Target, a bacterial carrier domain-containing protein: MNREEAVKVVMSMLEKNVEGLEMSEDKMGETLENLGVDSLDVMLVVMDVGEAAGVTISDDEAEALDTPEKIVEFIAKQ

Starting antibody Fv: VH: QVQLVQSGAEVKKPGASVKVSCKASGYTFTKNNIHWVRQAPGQGLEWMGYIDKETGTTKYNEKFRGKATMTSDTSASTAYMELSSLRSDDTAVYYCARQEKRTRTLAYWGQGTTVTVSS VL: DIVMTQSPSTLSASVGDRVTITCKASQDIKLFLAWYQQKPGKAPKLLISDATSLQSGVPSRFSGSGSGTEFTLTISSLQPDDFATYFCQQVIVSPSTFGQGTKLEIK

The predicted pose of the binder on its target:
């Protein structure tokens, strides 16, 4: 998946799973915690993103993905 | 008043194909995944796959890869499932269902489309 | 694939009985379990999401419990409208899978 596709997927899944969140490019570097994404929401987002990218993201791998940009970088390298 | 209305019953011969439609109303069609579930006569429910119209992602149960093709027409708010090379064991009721976002469950179902394959 | 195993396959009970249907997952599915009711000739109806959350319009006599690999659907006082087939479904990974069903019959 290229980076542009990855950005679209990550923004879509964050907005789907986190009530009231509107994503934009300037928020991609914010921590998920600062965006109001709780641990259940992180789990849902990671599950949805992994499914869209055709990859399995382990709990250990997910712990390192604390910003939307890091999630994008992870799935774009796959 | 979310509603999914499926196309009518079909009787087909082995080797033919069929395209089942699922017209959605009462919500923004692209916002939710549409799943397809089959139920052979007297049997349980079997998940076939889904289409995510926002990302263009389709996921198939491997059992139905090459048998089923899931598409959609956003301008018509309609999802489609085509079954190819029909055999008698494809005889079943086929349901479409809308996935709920956070729970990932199927809260809204079409009425089902009976496909009968016989010689 | 995650195998969902329901028990019993058939359950005979009387109006007013408390009934329990169980669903076991072959892997940890956390809370990503749904329960459905299906009557002959009709589409399934969602009863419970997230293992325990009752859908709007579903009678309070229905309840769900469990997490991980073992889940239960309980009907506290069986009513005539409750005679149906019940299915669990895991929604954690593709392919999503259903239990084989439990037919609840009048005794």
């Amino acid at each position: 998946m290229n980076r542009e596709e990855a950005v679209k997927v990550v923004m879509s899944m964050l907005e789907k799973n986190v009530e009231g969140l509107e994503m934009s490019e300037d928020k991609m570097g914010e921590t998920l915690e600062n965006l109001g994404v709780d641990s259940l929401d992180v789990m849902l987002v990671v599950m949805d993103v992994g499914e869209a990218a055709g990859v399995t993201i382990s709990d250990d791998e997910a712990e390192a993905l604390d910003t939307p940009e890091k999630i994008v970088e992870f799935i774009a390298k796959q | 008043q979310v509603q999914l209305v499926q196309s009518g019953a079909e009787v087909k011969k082995p080797g033919a194909s069929v395209k089942v439609s699922c017209k959605a109303s009462g919500y923004t069609f692209t916002k939710n995944n549409i799943h397809w579930v089959r139920q052979a006569p007297g049997q349980g429910l079997e998940w076939m796959g889904y289409i995510d119209k926002e990302t263009g992602t389709t996921k198939y149960n491997e059992k139905f890869r090459g048998k089923a093709t899931m598409t959609s027409d956003t301008s018509a708010s309609t999802a489609y499932m085509e079954l190819s090379s029909l055999r008698s064991d494809d005889t079943a009721v086929y349901y479409c269902a809308r996935q709920e976002k956070r729970t990932r469950t199927l809260a809204y179902w079409g009425q089902g489309t009976t496909v009968t394959v016989s010689s | 694939d995650i195998v969902m195993t329901q028990s019993p396959s058939t359950l005979s009970a009387s109006v007013g009985d408390r009934v329990t249907i169980t669903c076991k997952a072959s892997q940890d599915i956390k809370l990503f379990l749904a329960w459905y009711q299906q009557k002959p000739g009709k589409a399934p109806k969602l009863l419970i999401s997230d293992a325990t959350s009752l859908q709007s319009g579903v009678p309070s006599r229905f309840s769900g419990s469990g997490s991980g690999t073992e889940f239960t659907l309980t009907i506290s006082s069986l009513q005539p409208d409750d005679f149906a087939t019940y299915f669990c479904q895991q929604v954690i990974v593709s392919p999503s899978t259903f239990g084989q069903g439990t037919k609840l019959e009048i005794k």

The site was mostly helical, with a hydrophobic patch (Leu40, Met43, Leu44, Met47), acidic residues (Asp38, Asp41, Asp48, Glu51) and a largely polar stretch from Glu15 to Glu19. Antibody residues are labelled VH or VL, unlabelled residues belong to the target, and numbering is sequential along each chain. All structures and binding effects were computed, not measured.

I'd call VH p.Arg104His a heavy loser for predicted binding. VH Arg104, in CDR-H3, had rested against Met47 and formed a salt bridge with Asp48. The variant could not be placed reliably, perhaps because histidine is too short and too rarely charged to keep that pairing.

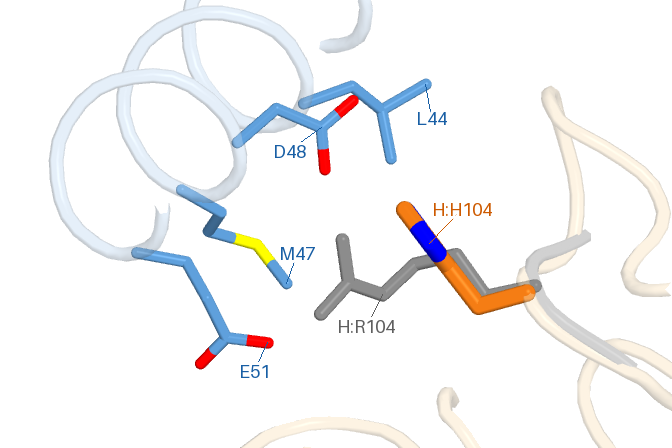
VH p.Arg104His overlaid on the earlier pose, with the old side chain gray, the new one orange, and target Leu44, Met47, Asp48 and Glu51 blue. Dashes in these pictures mark polar contacts in a single prediction; the discussion ignores those that don't recur across predictions.

Per the model, VH p.Asn32Tyr probably enhanced recognition greatly. Neither side chain held a stable target contact from this CDR-H1 position, so the contacts did not explain the gain. This became the working design.

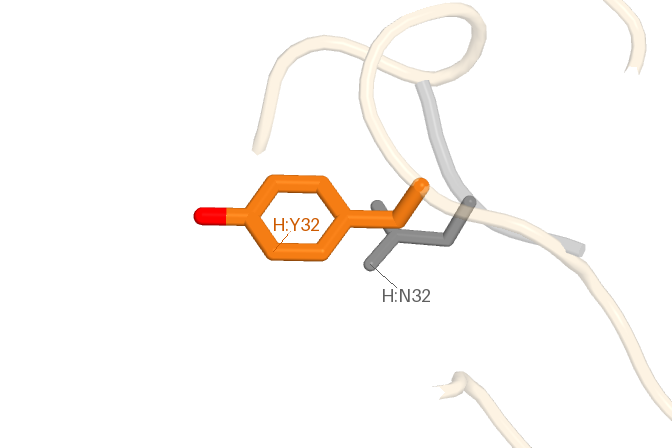
VH p.Asn32Tyr, with no target residue near enough to draw.

Modeled next was VL p.Ile92Leu, which appeared to impair binding. In CDR-L3, leucine packed against Met47, which isoleucine had only grazed. However, VH Tyr50 and VH Lys59 lost contacts with Glu51, and VH Arg102 left Leu44. These losses may have outweighed the gains, which included a salt bridge from VH Lys31 to Glu15.

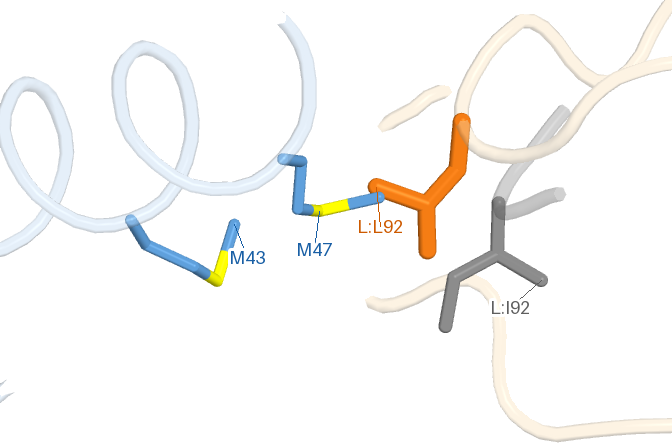
VL p.Ile92Leu beside Met43 and Met47.

The predicted effect of VH p.Lys53Pro with VL p.Lys30Met was favorable. VH position 53, in CDR-H2, made no lasting contact before or after. VL position 30, in CDR-L1, traded a salt bridge with Asp59 for packing against Met43, a natural partner for a flexible nonpolar side chain. CDR-H1 gained contacts with Glu15 and Lys16, while VH Tyr50 released Glu51. Neither mutation could be credited alone, and both entered the working design.

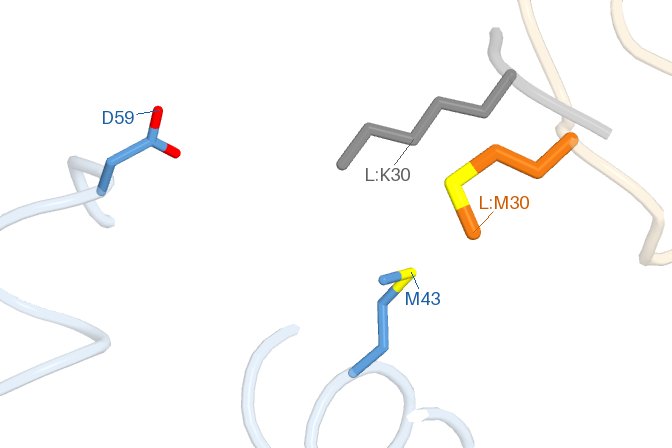
VL p.Lys30Met with Met43 and Asp59.

I'd call VH p.Thr30Gln with VL p.Leu31Val about neutral for predicted binding. VH position 30 hydrogen-bonded to Lys16 through its backbone, which glutamine could do too. VL position 31 lost only a glancing contact with Leu40. Neither mutation was kept.

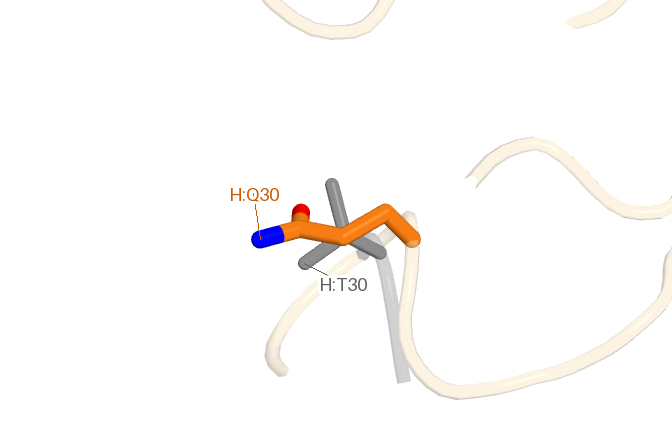
VH p.Thr30Gln, with no target residue within drawing range.

Per the model, VH p.Lys101Leu probably impaired recognition. The CDR-H3 lysine had lain along Lys16, Val18 and Glu19 and hydrogen-bonded to the Glu15 backbone. Leucine kept the Lys16 and Glu19 contacts, but apparently lacked the reach and polar tip for the others.

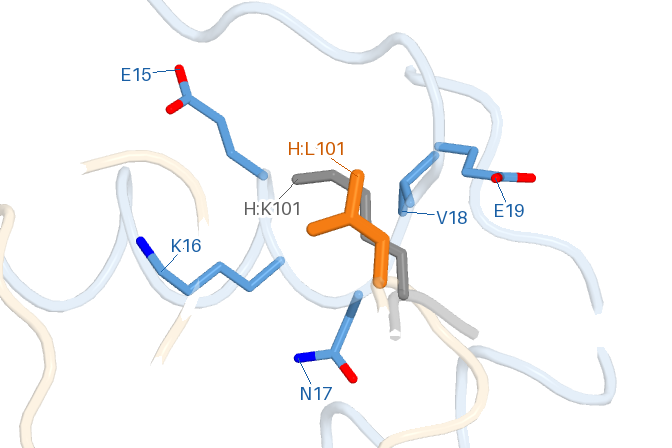
VH p.Lys101Leu against the stretch from Glu15 to Glu19.

The next modeled design combined VH p.Tyr32Glu with VL p.Phe32Leu and appeared to weaken binding. VL Phe32 had packed against Leu44, whereas the smaller leucine only brushed Met43 and Leu44. VH position 32 stayed marginal to Lys16, but neighboring VH Lys31 lost its salt bridge with Glu15. Either mutation could have been responsible.

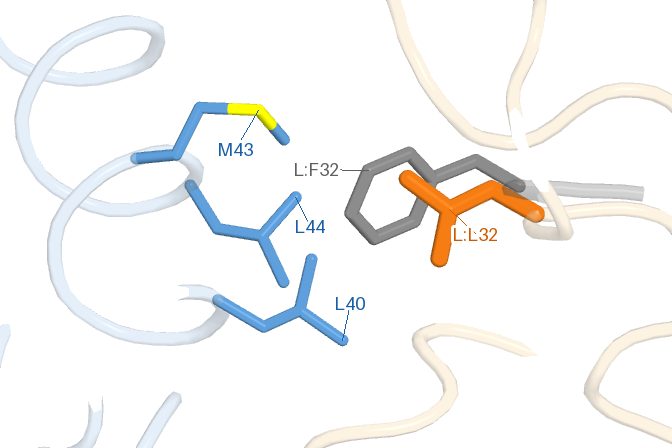
VL p.Phe32Leu near Leu40, Met43 and Leu44.

The predicted effect of VL p.Ile92Leu, retried on the current working design, was favorable. Leucine again settled against Met47. This time VH Thr55 gained packing with Lys8 and VH Arg102 with Asp41, and VH Arg104 hydrogen-bonded to Asn17, although VL Ser94 lost a backbone hydrogen bond to Glu51. The leucine's value seemed to depend on the background, which now held VH Pro53 and VL Met30. It was carried forward.

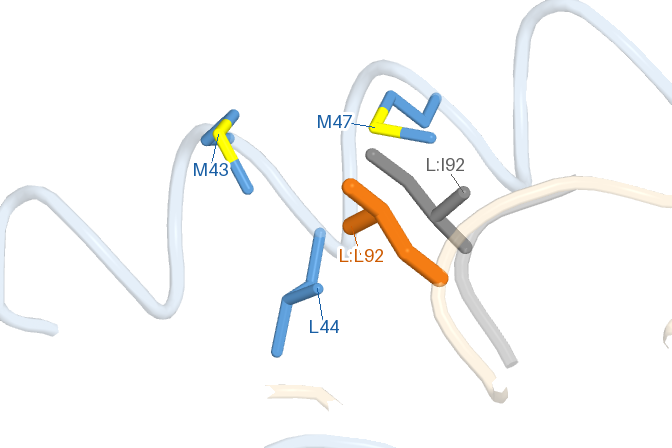
VL p.Ile92Leu with Met43, Leu44 and Met47.

I'd call VH p.Arg102Tyr with VL p.Met30Asn a major loser for predicted binding. VH Arg102 had formed salt bridges with Asp38 and Asp41, and VL Met30 had leaned on Met43. No dependable pose emerged, and the loss of charge could not be separated from the loss of a nonpolar side chain.

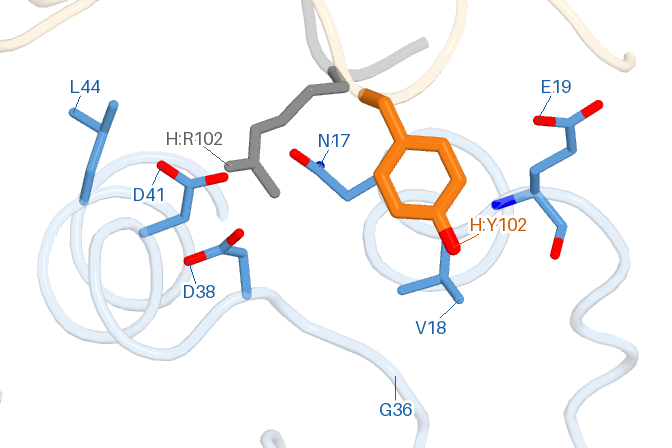
VH p.Arg102Tyr near Asn17, Asp38, Asp41 and Leu44.

Per the model, VH p.Lys101Ser probably impaired recognition severely. Of the lysine's contacts, serine retained only Glu19, and VH Arg102 lost its backbone hydrogen bond with Asn17, as it had with leucine. Together, the two replacements suggested that both the length and the amine of lysine mattered.

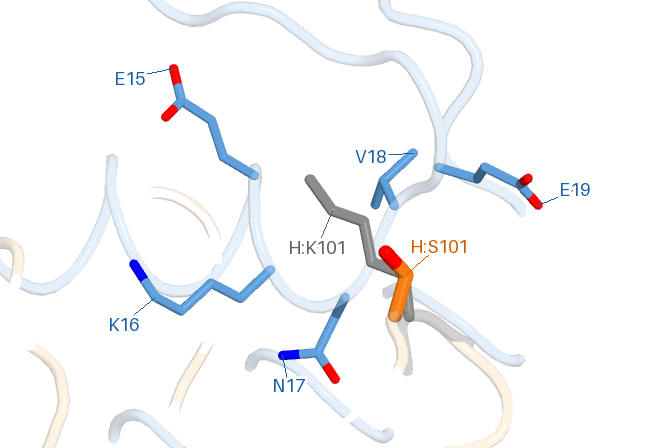
VH p.Lys101Ser beside Glu15, Lys16, Asn17, Val18 and Glu19.

Modeled here was VH p.Arg104Tyr, which appeared to weaken binding sharply. Arginine had linked Asn17, Leu44 and Asp48. The antibody now adopted a different pose, with tyrosine against Lys8, suggesting that a neutral ring could not anchor the original arrangement.

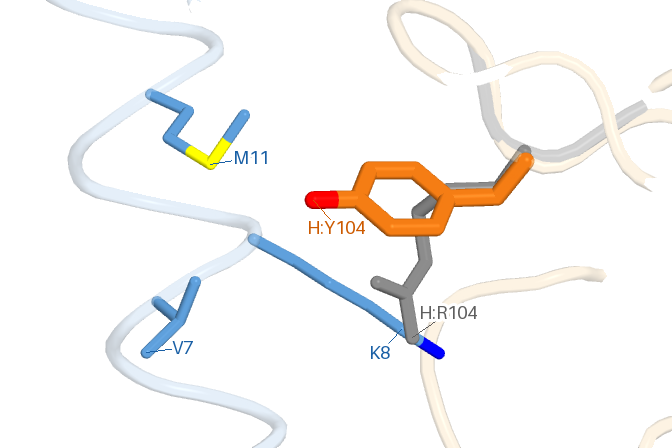
VH p.Arg104Tyr near Val7, Lys8 and Met11, with the earlier antibody overlaid on the new pose.

The predicted effect of the reversion VH p.Tyr32Asn was detrimental. Both residues merely skimmed Lys16. The result agreed with the earlier preference for tyrosine, but the contacts again offered no reason.

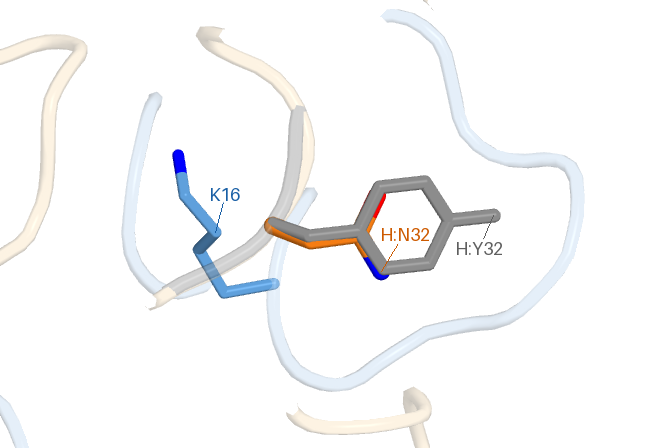
VH p.Tyr32Asn next to Lys16.

I'd call VH p.Lys31Asn with VH p.Thr57Tyr roughly neutral for predicted binding. Asparagine gave up the salt bridge with Glu15, while the larger tyrosine in CDR-H2 turned faint contacts with Met13 and Ala52 into packing. A loss and a gain may have cancelled. The working design stayed unchanged.

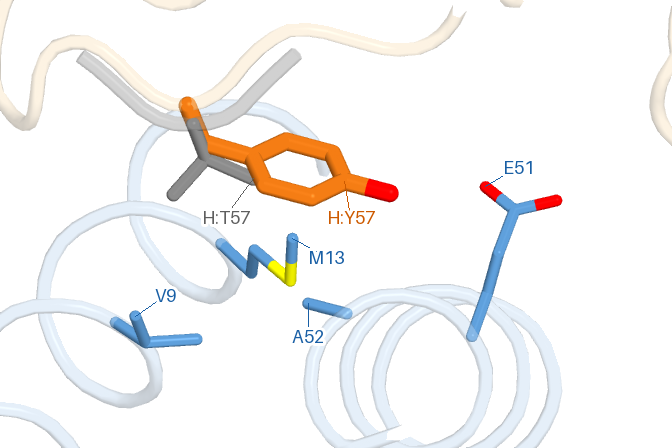
VH p.Thr57Tyr among Val9, Met13, Glu51 and Ala52.

Per the model, VH p.Thr30Ser with VH p.Tyr32Gln probably impaired recognition greatly. The backbone hydrogen bond from VH position 30 to Lys16 survived, as did the faint contact from VH position 32, leaving the drop unexplained. Removal of the tyrosine was a plausible cause, though it was not isolated here.

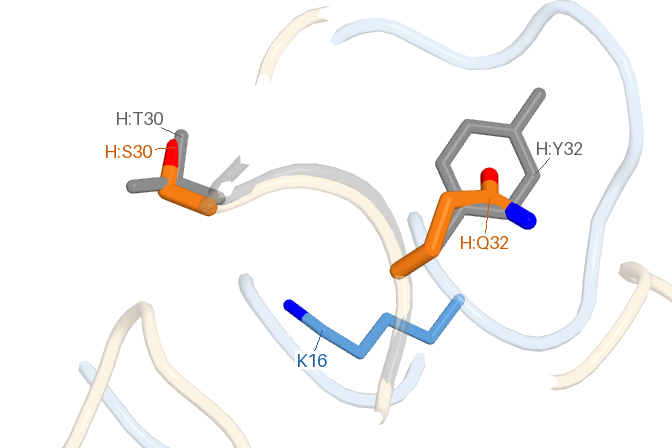
VH p.Thr30Ser and VH p.Tyr32Gln with Lys16.

The modeled mutation in this case was VH p.Arg104Glu, and it appeared to damage binding badly. No reliable pose was found. Glutamate would have brought a negative charge toward Asp48, the arginine's salt-bridge partner, making repulsion a likely contributor.

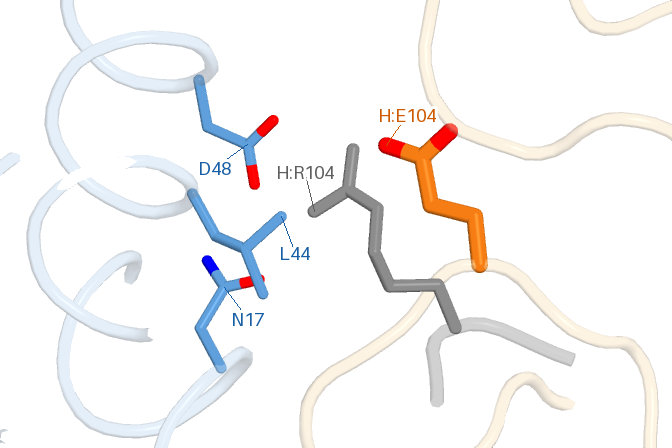
VH p.Arg104Glu overlaid on the earlier pose, with Asn17, Leu44 and Asp48.

The predicted effect of VH p.Tyr32Trp with VH p.Arg102His was detrimental. Tryptophan only grazed Lys16 and Glu19. Histidine kept the backbone hydrogen bond with Asn17 and hydrogen-bonded to Asp41, but the salt bridges to Asp38 and Asp41 disappeared, and VL Leu92 no longer packed against Met47. Lost charge may have mattered, although a cost from tryptophan could not be excluded.

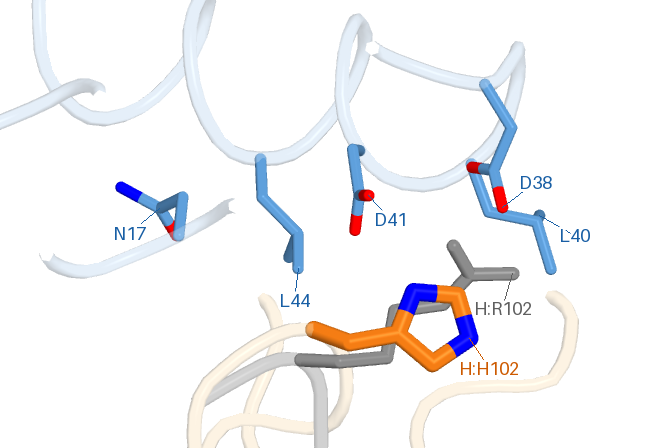
VH p.Arg102His with Asn17, Asp38, Leu40, Asp41 and Leu44.

The best design carried VH p.Asn32Tyr, VH p.Lys53Pro, VL p.Lys30Met and VL p.Ile92Leu. It ranked far above the start in predicted binding, with a confidently modeled interface.

Final sequences: VH: QVQLVQSGAEVKKPGASVKVSCKASGYTFTKYNIHWVRQAPGQGLEWMGYIDPETGTTKYNEKFRGKATMTSDTSASTAYMELSSLRSDDTAVYYCARQEKRTRTLAYWGQGTTVTVSS VL: DIVMTQSPSTLSASVGDRVTITCKASQDIMLFLAWYQQKPGKAPKLLISDATSLQSGVPSRFSGSGSGTEFTLTISSLQPDDFATYFCQQVLVSPSTFGQGTKLEIK

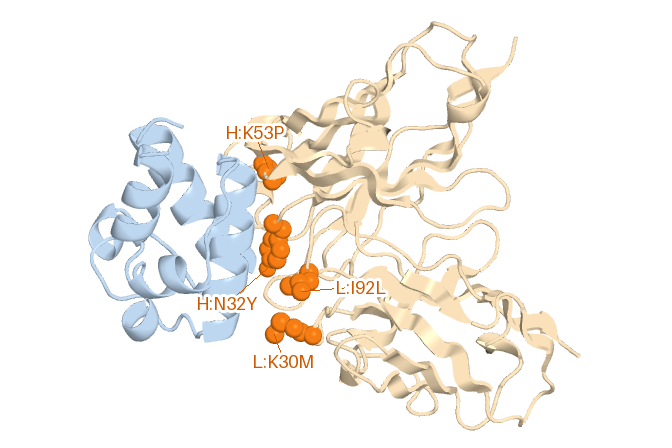
The whole final complex, with the target pale blue, the antibody pale orange and side chains that differ from the start as orange spheres.

For this target, the predictions favored long, positively charged side chains in CDR-H3: VH Lys101 along Glu15 to Glu19, VH Arg102 at Asp38 and Asp41, and VH Arg104 at Asp48. Over the hydrophobic patch they favored nonpolar VL Met30, VL Phe32 and VL Leu92, although the first two were tested only in paired mutations and the last helped only once VH Pro53 and VL Met30 were present. Polar contacts from VH Lys31 to Glu15, VH Asp52 to Ser12 and Lys16, and VL Ser94 to Glu51 added to the interface. Tyrosine was preferred at VH position 32 despite scarcely meeting the target. The predictions argued against smaller polar residues there, and against neutralizing or reversing the CDR-H3 charges.